# Designing a minibinder for a Podoplea fatty-acid binding protein domain

The target is a cytosolic fatty-acid binding proteins domain-containing protein from Podoplea.

Target sequence: MIAMLSSKMIVKAQCKDNLESSGRHETRRMAEFHGSWKYVSADNFDNYLKEIGVNVVLRKLAVLASPTVIFGIENESENQANPTWFMRTETAVKNAIARFKLNETFKETTIDDRKVDSEFSIEKEALIQRQKDAKGQVSVIKRELAENGTIMHVTITVNRVVSTALFKKIYK

Starting binder sequence: MKKITKKEFREIIEEVIEAVKEKAEKNGIDPSEQIRPLEKQRKQVDKVEEKGDVSEEQKIELLKVLLEIAKFINQ

The two are predicted to dock like this:
Amino acid sequence: MIAMLSSKMIVKAQCKDNLESSGRHETRRMAEFHGSWKYVSADNFDNYLKEIGVNVVLRKLAVLASPTVIFGIENESENQANPTWFMRTETAVKNAIARFKLNETFKETTIDDRKVDSEFSIEKEALIQRQKDAKGQVSVIKRELAENGTIMHVTITVNRVVSTALFKKIYK
Amino acid sequence: MKKITKKEFREIIEEVIEAVKEKAEKNGIDPSEQIRPLEKQRKQVDKVEEKGDVSEEQKIELLKVLLEIAKFINQ
């Protein structure tokens, strides 16, 4: 057990926190993604879109869209250990929203109108989203924070294709 | 958004026109209603200086046109 600090009260609090802490850690880490994130740049994004079957028109739209992604908490109601979060995607021409609980699969309609089974989890420090389409193809979207939480690096992997994107925190 | 050059804007329009024509031929339908707004955008961008950047308003108008055309392509 964690060595210590001299107080029995501190030791008891640490033990209790350890037994309850995995949900709180995930909630605390998810909260670090809270806020608005403006698209800056991407690499290999067109090839990712090709790999998942997005047509050329939607690919050109997606490349030009320059989205703002917003994470927040939807409901804190009723003392839930695993609250409902949202991810809103905003562009000049279309918006979309996903509502989710960590580690629970949900139906998502993406901003480009793909229907996927989606699931968010916290793995180490990263926010991982897995999107599975009707054919069973899985896209893994890894979001990592950098520069004291002012930069979000996005890595998307599907089959052998890897795309990256960079978002910068903005304050509205 | 990154600034987009006249050349890049025009290349996007031409590629989308080709995709619309291909989809329309496969389905045996007339693509004119989808192509007309793309041709209007092409005329508008041709007024931009050769090395100039496309305005934000022109980019937003193209995004609106692409969104409507995407519905046609997804059929």

All structures and outcomes here come from computation, not from laboratory measurement.

## Helices 1 and 3 against the target

How does the I12A, E15L, V16W mutant compare in predicted affinity with the template, the best binder so far (here, the starting one)?

Prediction: It falls far short. In the template's helix 1, I12 rests on target K60 and L64, E15 forms a salt bridge with that lysine, and V16 grazes target V57. The mutant cannot be placed reliably, so lost packing, lost charge and crowding by tryptophan are only possible causes.

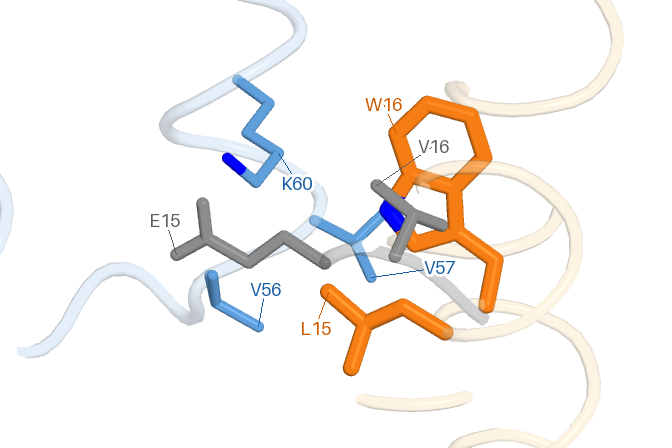
Binder V16W and E15L near target V56, V57 and K60, with old side chains gray, new ones orange and target residues blue. Only one of the repeated predictions is pictured each time, with dashes for its possible hydrogen bonds; only those that persist from model to model count as bonds in the text.

Should I expect L67G with I73V to boost binding?

Prediction: No, expect a decline. In binder helix 3, L67 lies against target L61 and K94, whereas glycine hardly reaches the former, and binder L63 also loses target V93. Binder V73 keeps the isoleucine's partners, so the missing leucine side chain is the likelier cause.

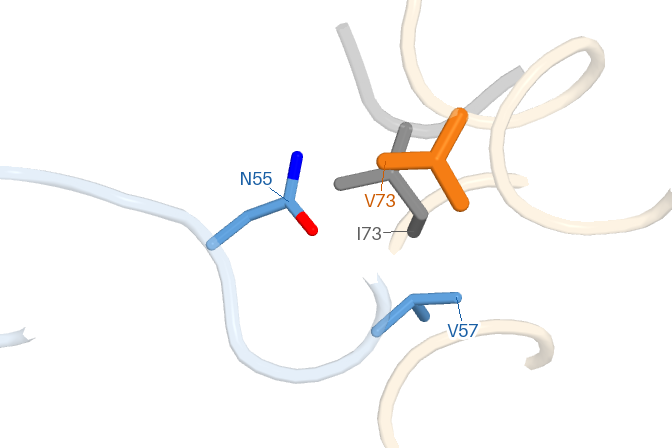
Binder I73V beside target N55 and V57.

Do I12W, E15D and L66Y undermine the template's predicted binding?

Prediction: Yes, severely. Binder L66, in helix 3, sits among target V57, K60 and L61, while binder I12 and E15 meet the same lysine. Two large aromatic rings may overfill this area, but the mutant has no dependable modelled arrangement in which to check.

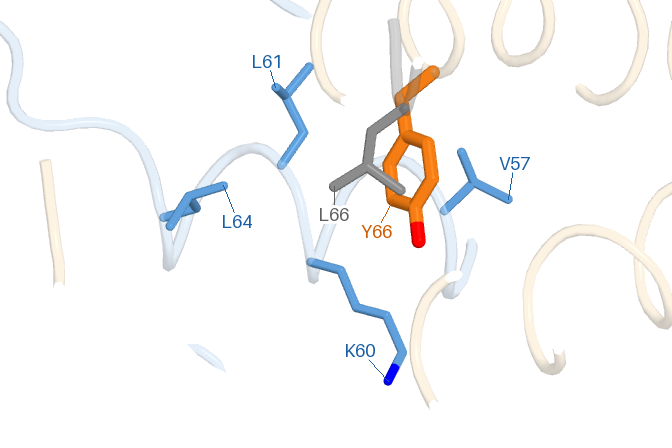
Binder L66Y with target V57, K60, L61 and L64.

Do E15R and K64E push the modelled affinity up or down?

Prediction: Down. Binder R15 still touches target V56 and K60, but gives up the salt bridge and brings a positive charge near target R59. In helix 3, binder E64 retains little of the lysine's contact with target V93, and binder I60 leaves target A92. Both charge repulsion and looser packing may contribute.

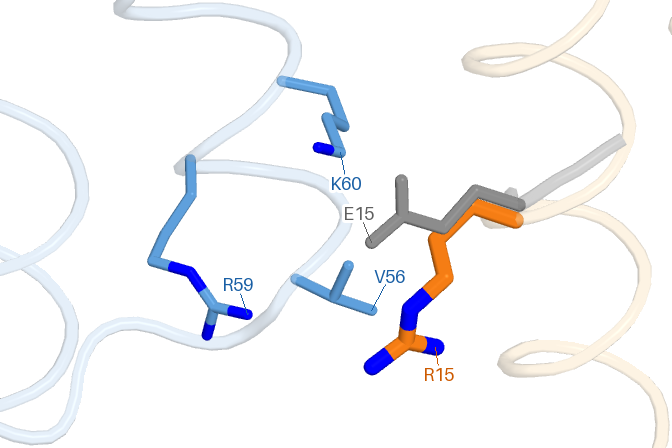
Binder E15R with target V56, R59 and K60.

Do L66Q, L67Y and I69M affect how the binder is expected to bind?

Prediction: They seem to, and binding weakens sharply. The three original helix 3 residues together cover target V57 and L61. A polar glutamine and a bulky tyrosine may suit that oily surface poorly, although no trustworthy placement of the mutant emerges to confirm it.

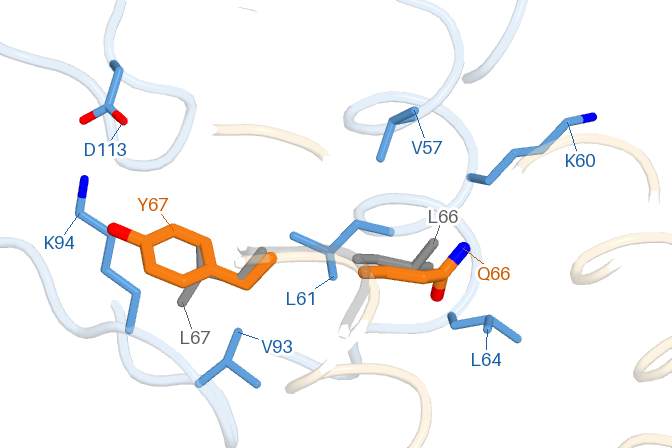
Binder L67Y and L66Q with target V57, K60, L61, L64, V93, K94 and D113.

Is the E15M, A19V mutant predicted to be a stronger binder?

Prediction: No, it binds about as well. In helix 1, binder M15 loses the salt bridge but still lies along target V56 and K60. Binder V19 settles against target V56, which alanine only brushed. Added nonpolar contact may offset the lost charge pair. Neither substitution is kept.

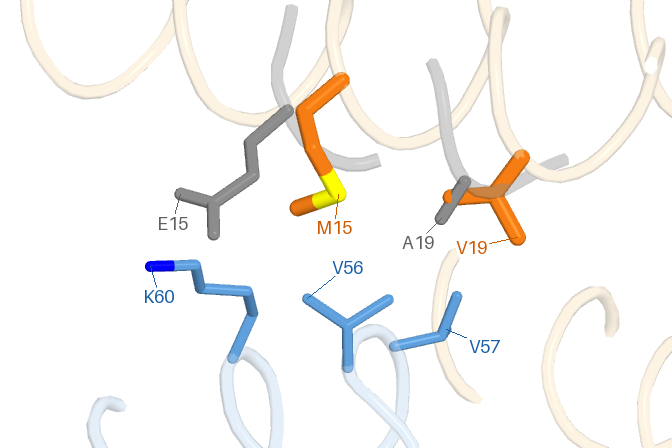
Binder E15M and A19V near target V56, V57 and K60.

## The middle of helix 3 and the target loop at V93

How does the K64Q, L67I mutant compare with the template in computed affinity?

Prediction: It falls short. Binder K64 leans on target V93, presumably through its carbon chain, while glutamine finds no lasting contact. Binder I67 keeps target L61 but trades target K94 for V93. Either the lost lysine contact or isoleucine's different branching could be responsible.

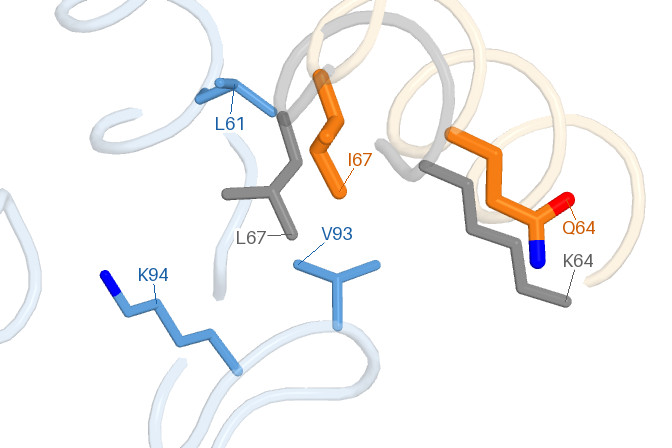
Binder L67I and K64Q with target L61, V93 and K94.

Should I expect a boost in binding from E15Q, L63F and L67Q?

Prediction: No, a decline is likely. Binder Q15 offers target K60 a hydrogen bond in place of a salt bridge. Binder F63 loses the leucine's contact with target L64, and binder Q67 loses target K94. New contacts from binder K2 and I4 to target L64 apparently do not compensate.

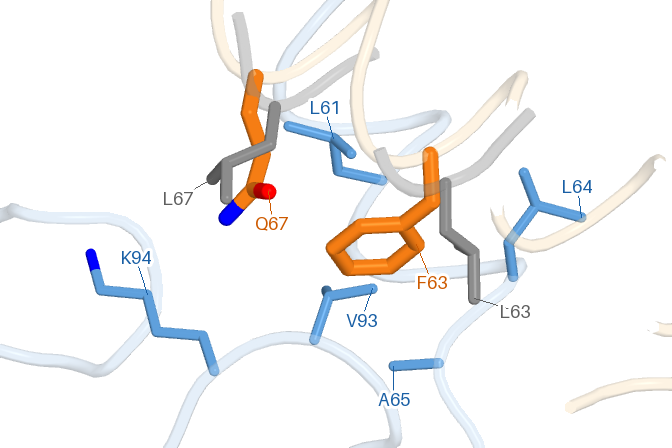
Binder L63F and L67Q with target L61, L64, A65, V93 and K94.

Do E15D, L63I and K64R undermine what the template is modelled to do well?

Prediction: Yes, they undermine it. Binder D15 preserves the salt bridge but no longer reaches target V56, and binder I63 keeps the leucine's partners. Binder R64 has no stable hold on target V93, and binder I60 loses target A92. Even conservative substitutions seem able to loosen the fit against this loop.

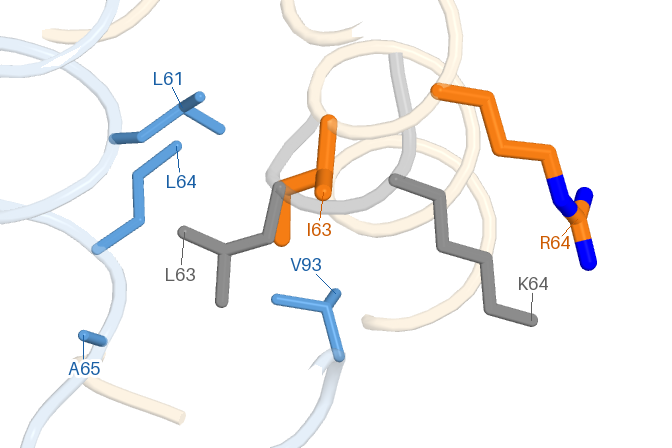
Binder L63I and K64R with target L61, L64, A65 and V93.

## The two ends of the binder

In which direction do I69V and N74S move the predicted affinity?

Prediction: Up. Near the end of helix 3, binder V69 still meets target V57, while binder S74 only skims target N55, to which the asparagine was hydrogen bonded. Elsewhere, binder I4 gains contact with target L64. Smaller side chains may let the binder seat better, though the local contacts do not explain the gain. Both substitutions enter the template.

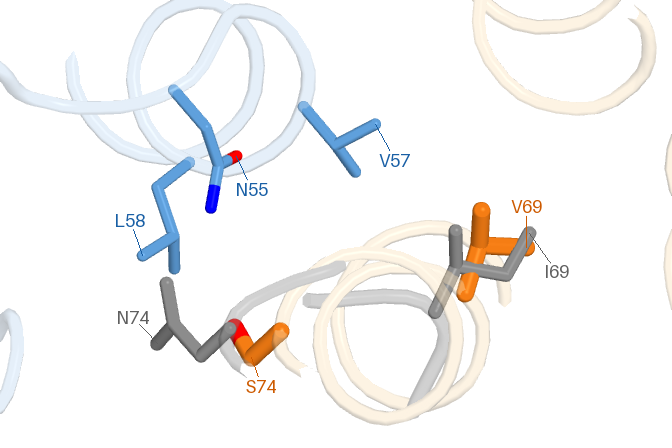
Binder N74S and I69V near target N55, V57 and L58.

Do M1E, I4L and I73V have any effect on computed binding?

Prediction: It seems so, as binding improves. In the binder's opening loop, E1 drops the contact methionine makes with target V40 in this template, and L4 stays on target L64. Binder V73 retains target N55 and V57. These contacts offer no clear explanation. All three substitutions are carried forward, including I73V, which earlier shared in a decline with L67G.

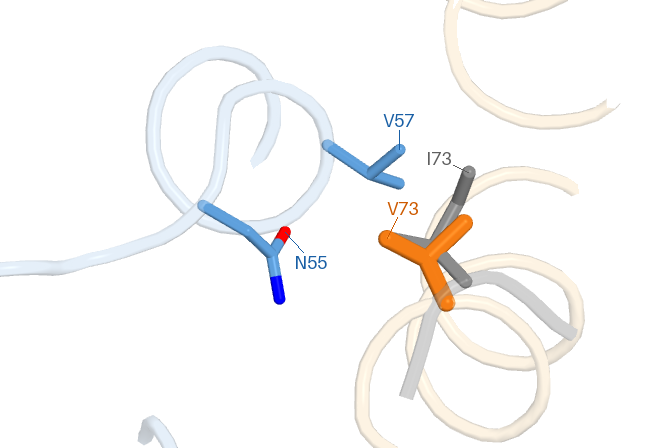
Binder I73V next to target N55 and V57.

## Along the target helix from V56 to L64

How does the E15W, V16I, L67F mutant measure up to the template in expected affinity?

Prediction: It falls far below it. Binder I16 adds contact with target K60, and binder F67 with target K94. However, binder W15 cannot form the salt bridge, binder I12 loses target K60, and binder L63 loses target V93. The bulkier side chains may gain their contacts by displacing their neighbours.

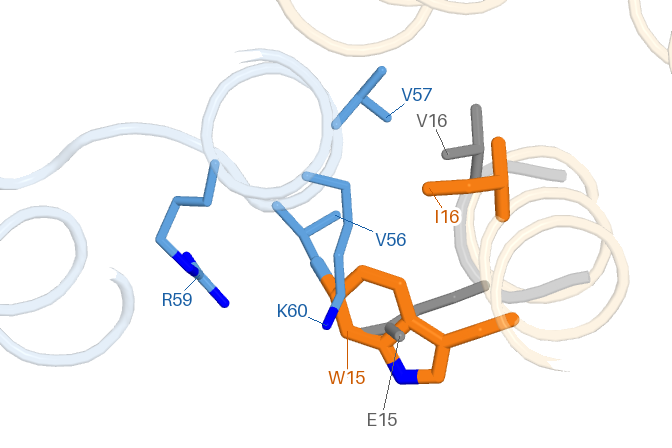
Binder E15W and V16I with target V56, V57, R59 and K60.

Should I expect A19V, K64L and L66F to strengthen binding?

Prediction: No, expect it to weaken. Binder V19 and L64 sit more closely on target V56 and V93 respectively, and binder F66 keeps the leucine's partners. Binder E15, though, stops packing against target K60. The ring may disturb the fit around that lysine, but this mutant does not isolate it.

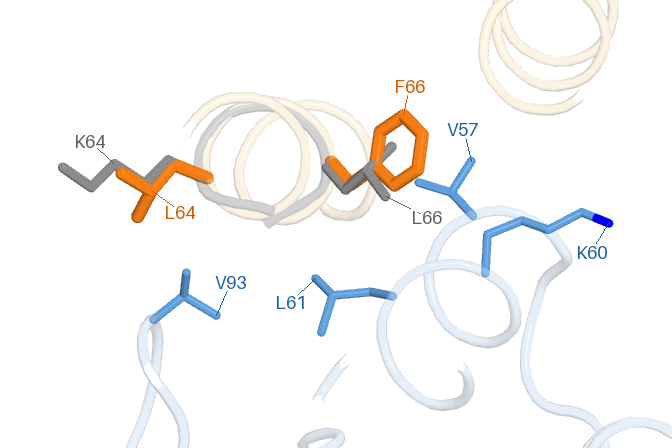
Binder L66F and K64L with target V57, K60, L61 and V93.

Do E15V, L63V and A70T erode the template's predicted hold on the target?

Prediction: Yes, by a wide margin. Binder V15 loses both the salt bridge and target V56. In helix 3, binder T70 keeps target L58 but loses target V57, and binder L66 parts from target K60. Binder V63 adds target L61, which seemingly cannot balance those losses.

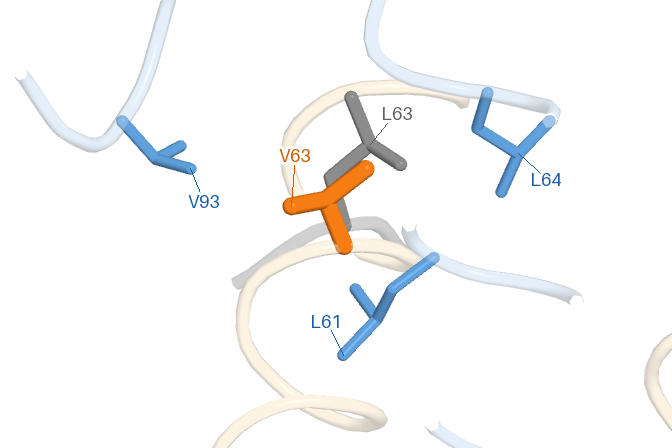
Binder L63V among target L61, L64 and V93.

Would I12D with L62V raise or lower the modelled affinity?

Prediction: Lower it. Binder D12 gains a salt bridge to target K60 but gives up target L64, and binder V62, in helix 3, loses a faint contact with that same leucine. Although binder F9 now reaches it, the result suggests that an extra charge pair may not repay the loss of nonpolar side chains here.

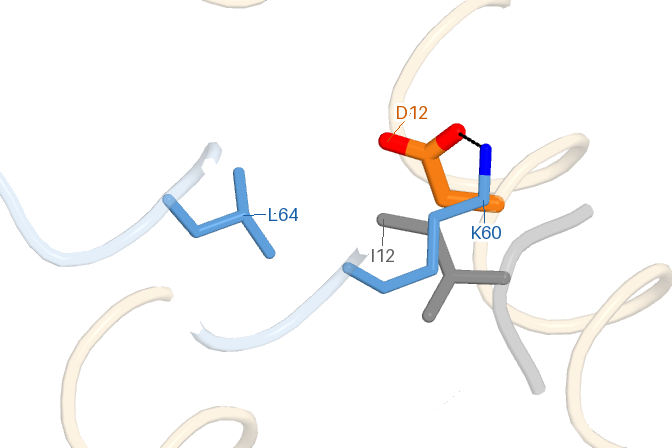
Binder I12D with target K60 and L64.

Do K2R, V16S and A70G change how well the binder is predicted to bind?

Prediction: They appear to, and binding improves. Binder A70 rested on target V57 and L58, whereas G70 makes a backbone hydrogen bond to target N55. Binder S16 eases off target V57, and binder R2 grazes target L64. Binder K64 gains target V93 as binder L63 loses it, and binder E15 and V73 also shed some packing. Smaller residues may allow a closer backbone approach, but no single substitution can be credited. All three join the template.

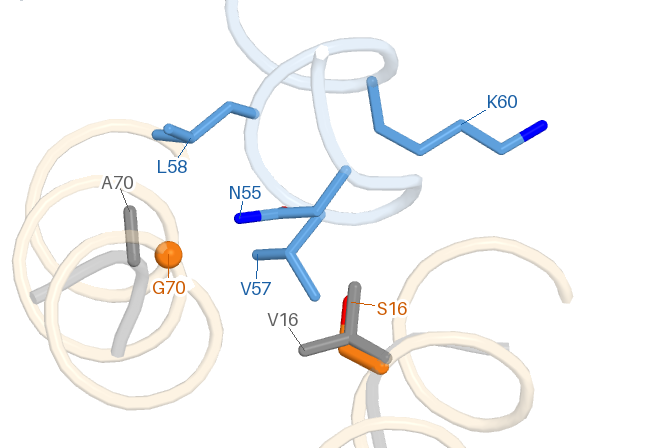
Binder A70G and V16S near target N55, V57, L58 and K60.

## Helix 3 against target L61 and L64

Is the K59E, I60F, L67I mutant expected to be a stronger binder?

Prediction: No, it is much weaker. Binder E59 keeps little of the lysine's contact with target L64. Binder F60, I67 and L63 all gain target V93, while binder K64 loses it. More contact with that valine is evidently no guarantee of improvement, and the cause of so large a drop is unclear.

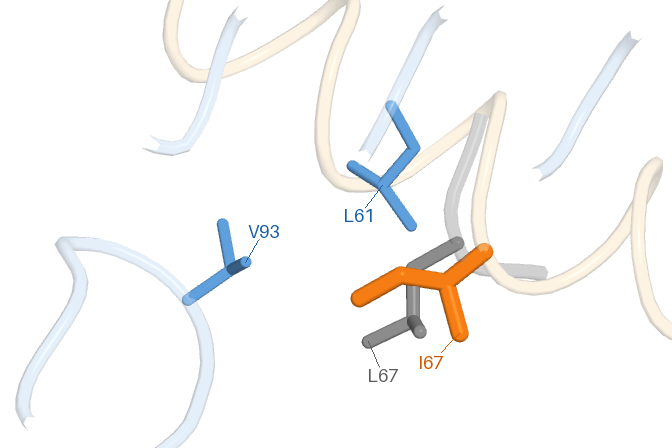
Binder L67I with target L61 and V93.

Where does the E15D, K59L, L66I mutant stand against the template in predicted affinity?

Prediction: It falls short. Binder D15 maintains the salt bridge and also packs against target K60, but binder L59 scarcely reaches target L64, and binder I66 loses target V57. The longer lysine and the differently branched leucine may simply span this surface better.

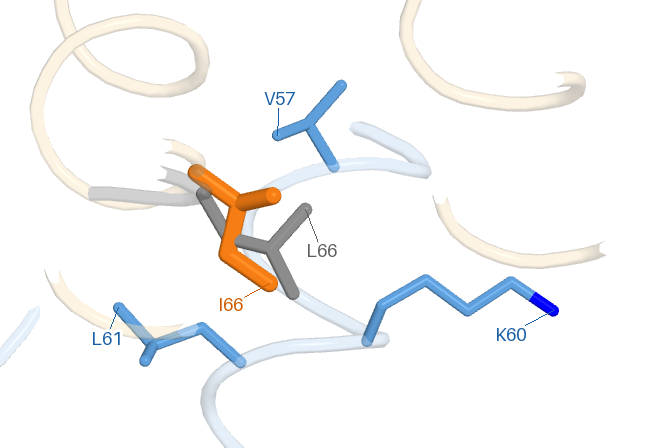
Binder L66I with target V57, K60 and L61.

## The whole interface

The best design carries M1E, K2R, I4L, V16S, I69V, A70G, I73V and N74S. It is predicted to bind far better than the starting binder, and its interface is modelled with confidence.

Final binder sequence: ERKLTKKEFREIIEESIEAVKEKAEKNGIDPSEQIRPLEKQRKQVDKVEEKGDVSEEQKIELLKVLLEVGKFVSQ

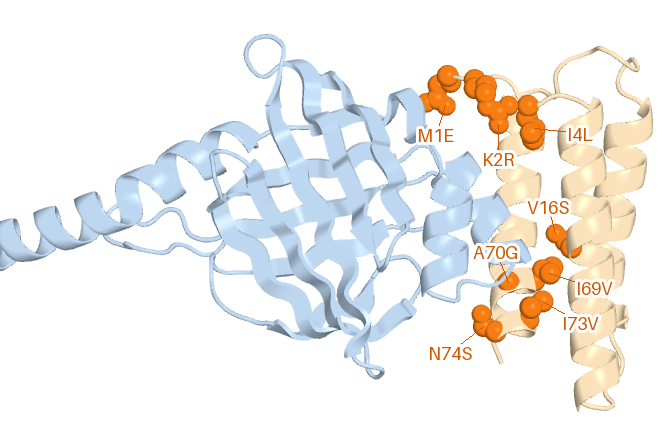
The whole final complex, with the target pale blue, the binder pale orange and side chains that differ from the start as orange spheres.

Because every mutant combines substitutions, preferences at single positions are inferences. The predictions favor a core of binder leucines at 63, 66 and 67, which share target L61 and extend to target V57, K60 and L64. Every mutant that replaces one of them fares worse, even with isoleucine. Around this core they favor binder I60 on target A92, binder L4 on target L64, and long lysine chains at binder 59 and 64 against target L64 and V93 respectively.

In helix 1, the predictions favor nonpolar I12 and acidic E15, both facing target K60. The salt bridge seems useful but not indispensable, since E15M with A19V keeps pace.

Near target N55 and V57, they favor small side chains: binder S16, V69, G70, V73 and S74. In the final model, both the backbone of binder G70 and binder S74 form hydrogen bonds with target N55.

The predictions argue against adding aromatic bulk to the interface, putting polar residues or glycine in the leucine core, making binder position 12 acidic, or placing a positive charge at binder position 15, close to target R59.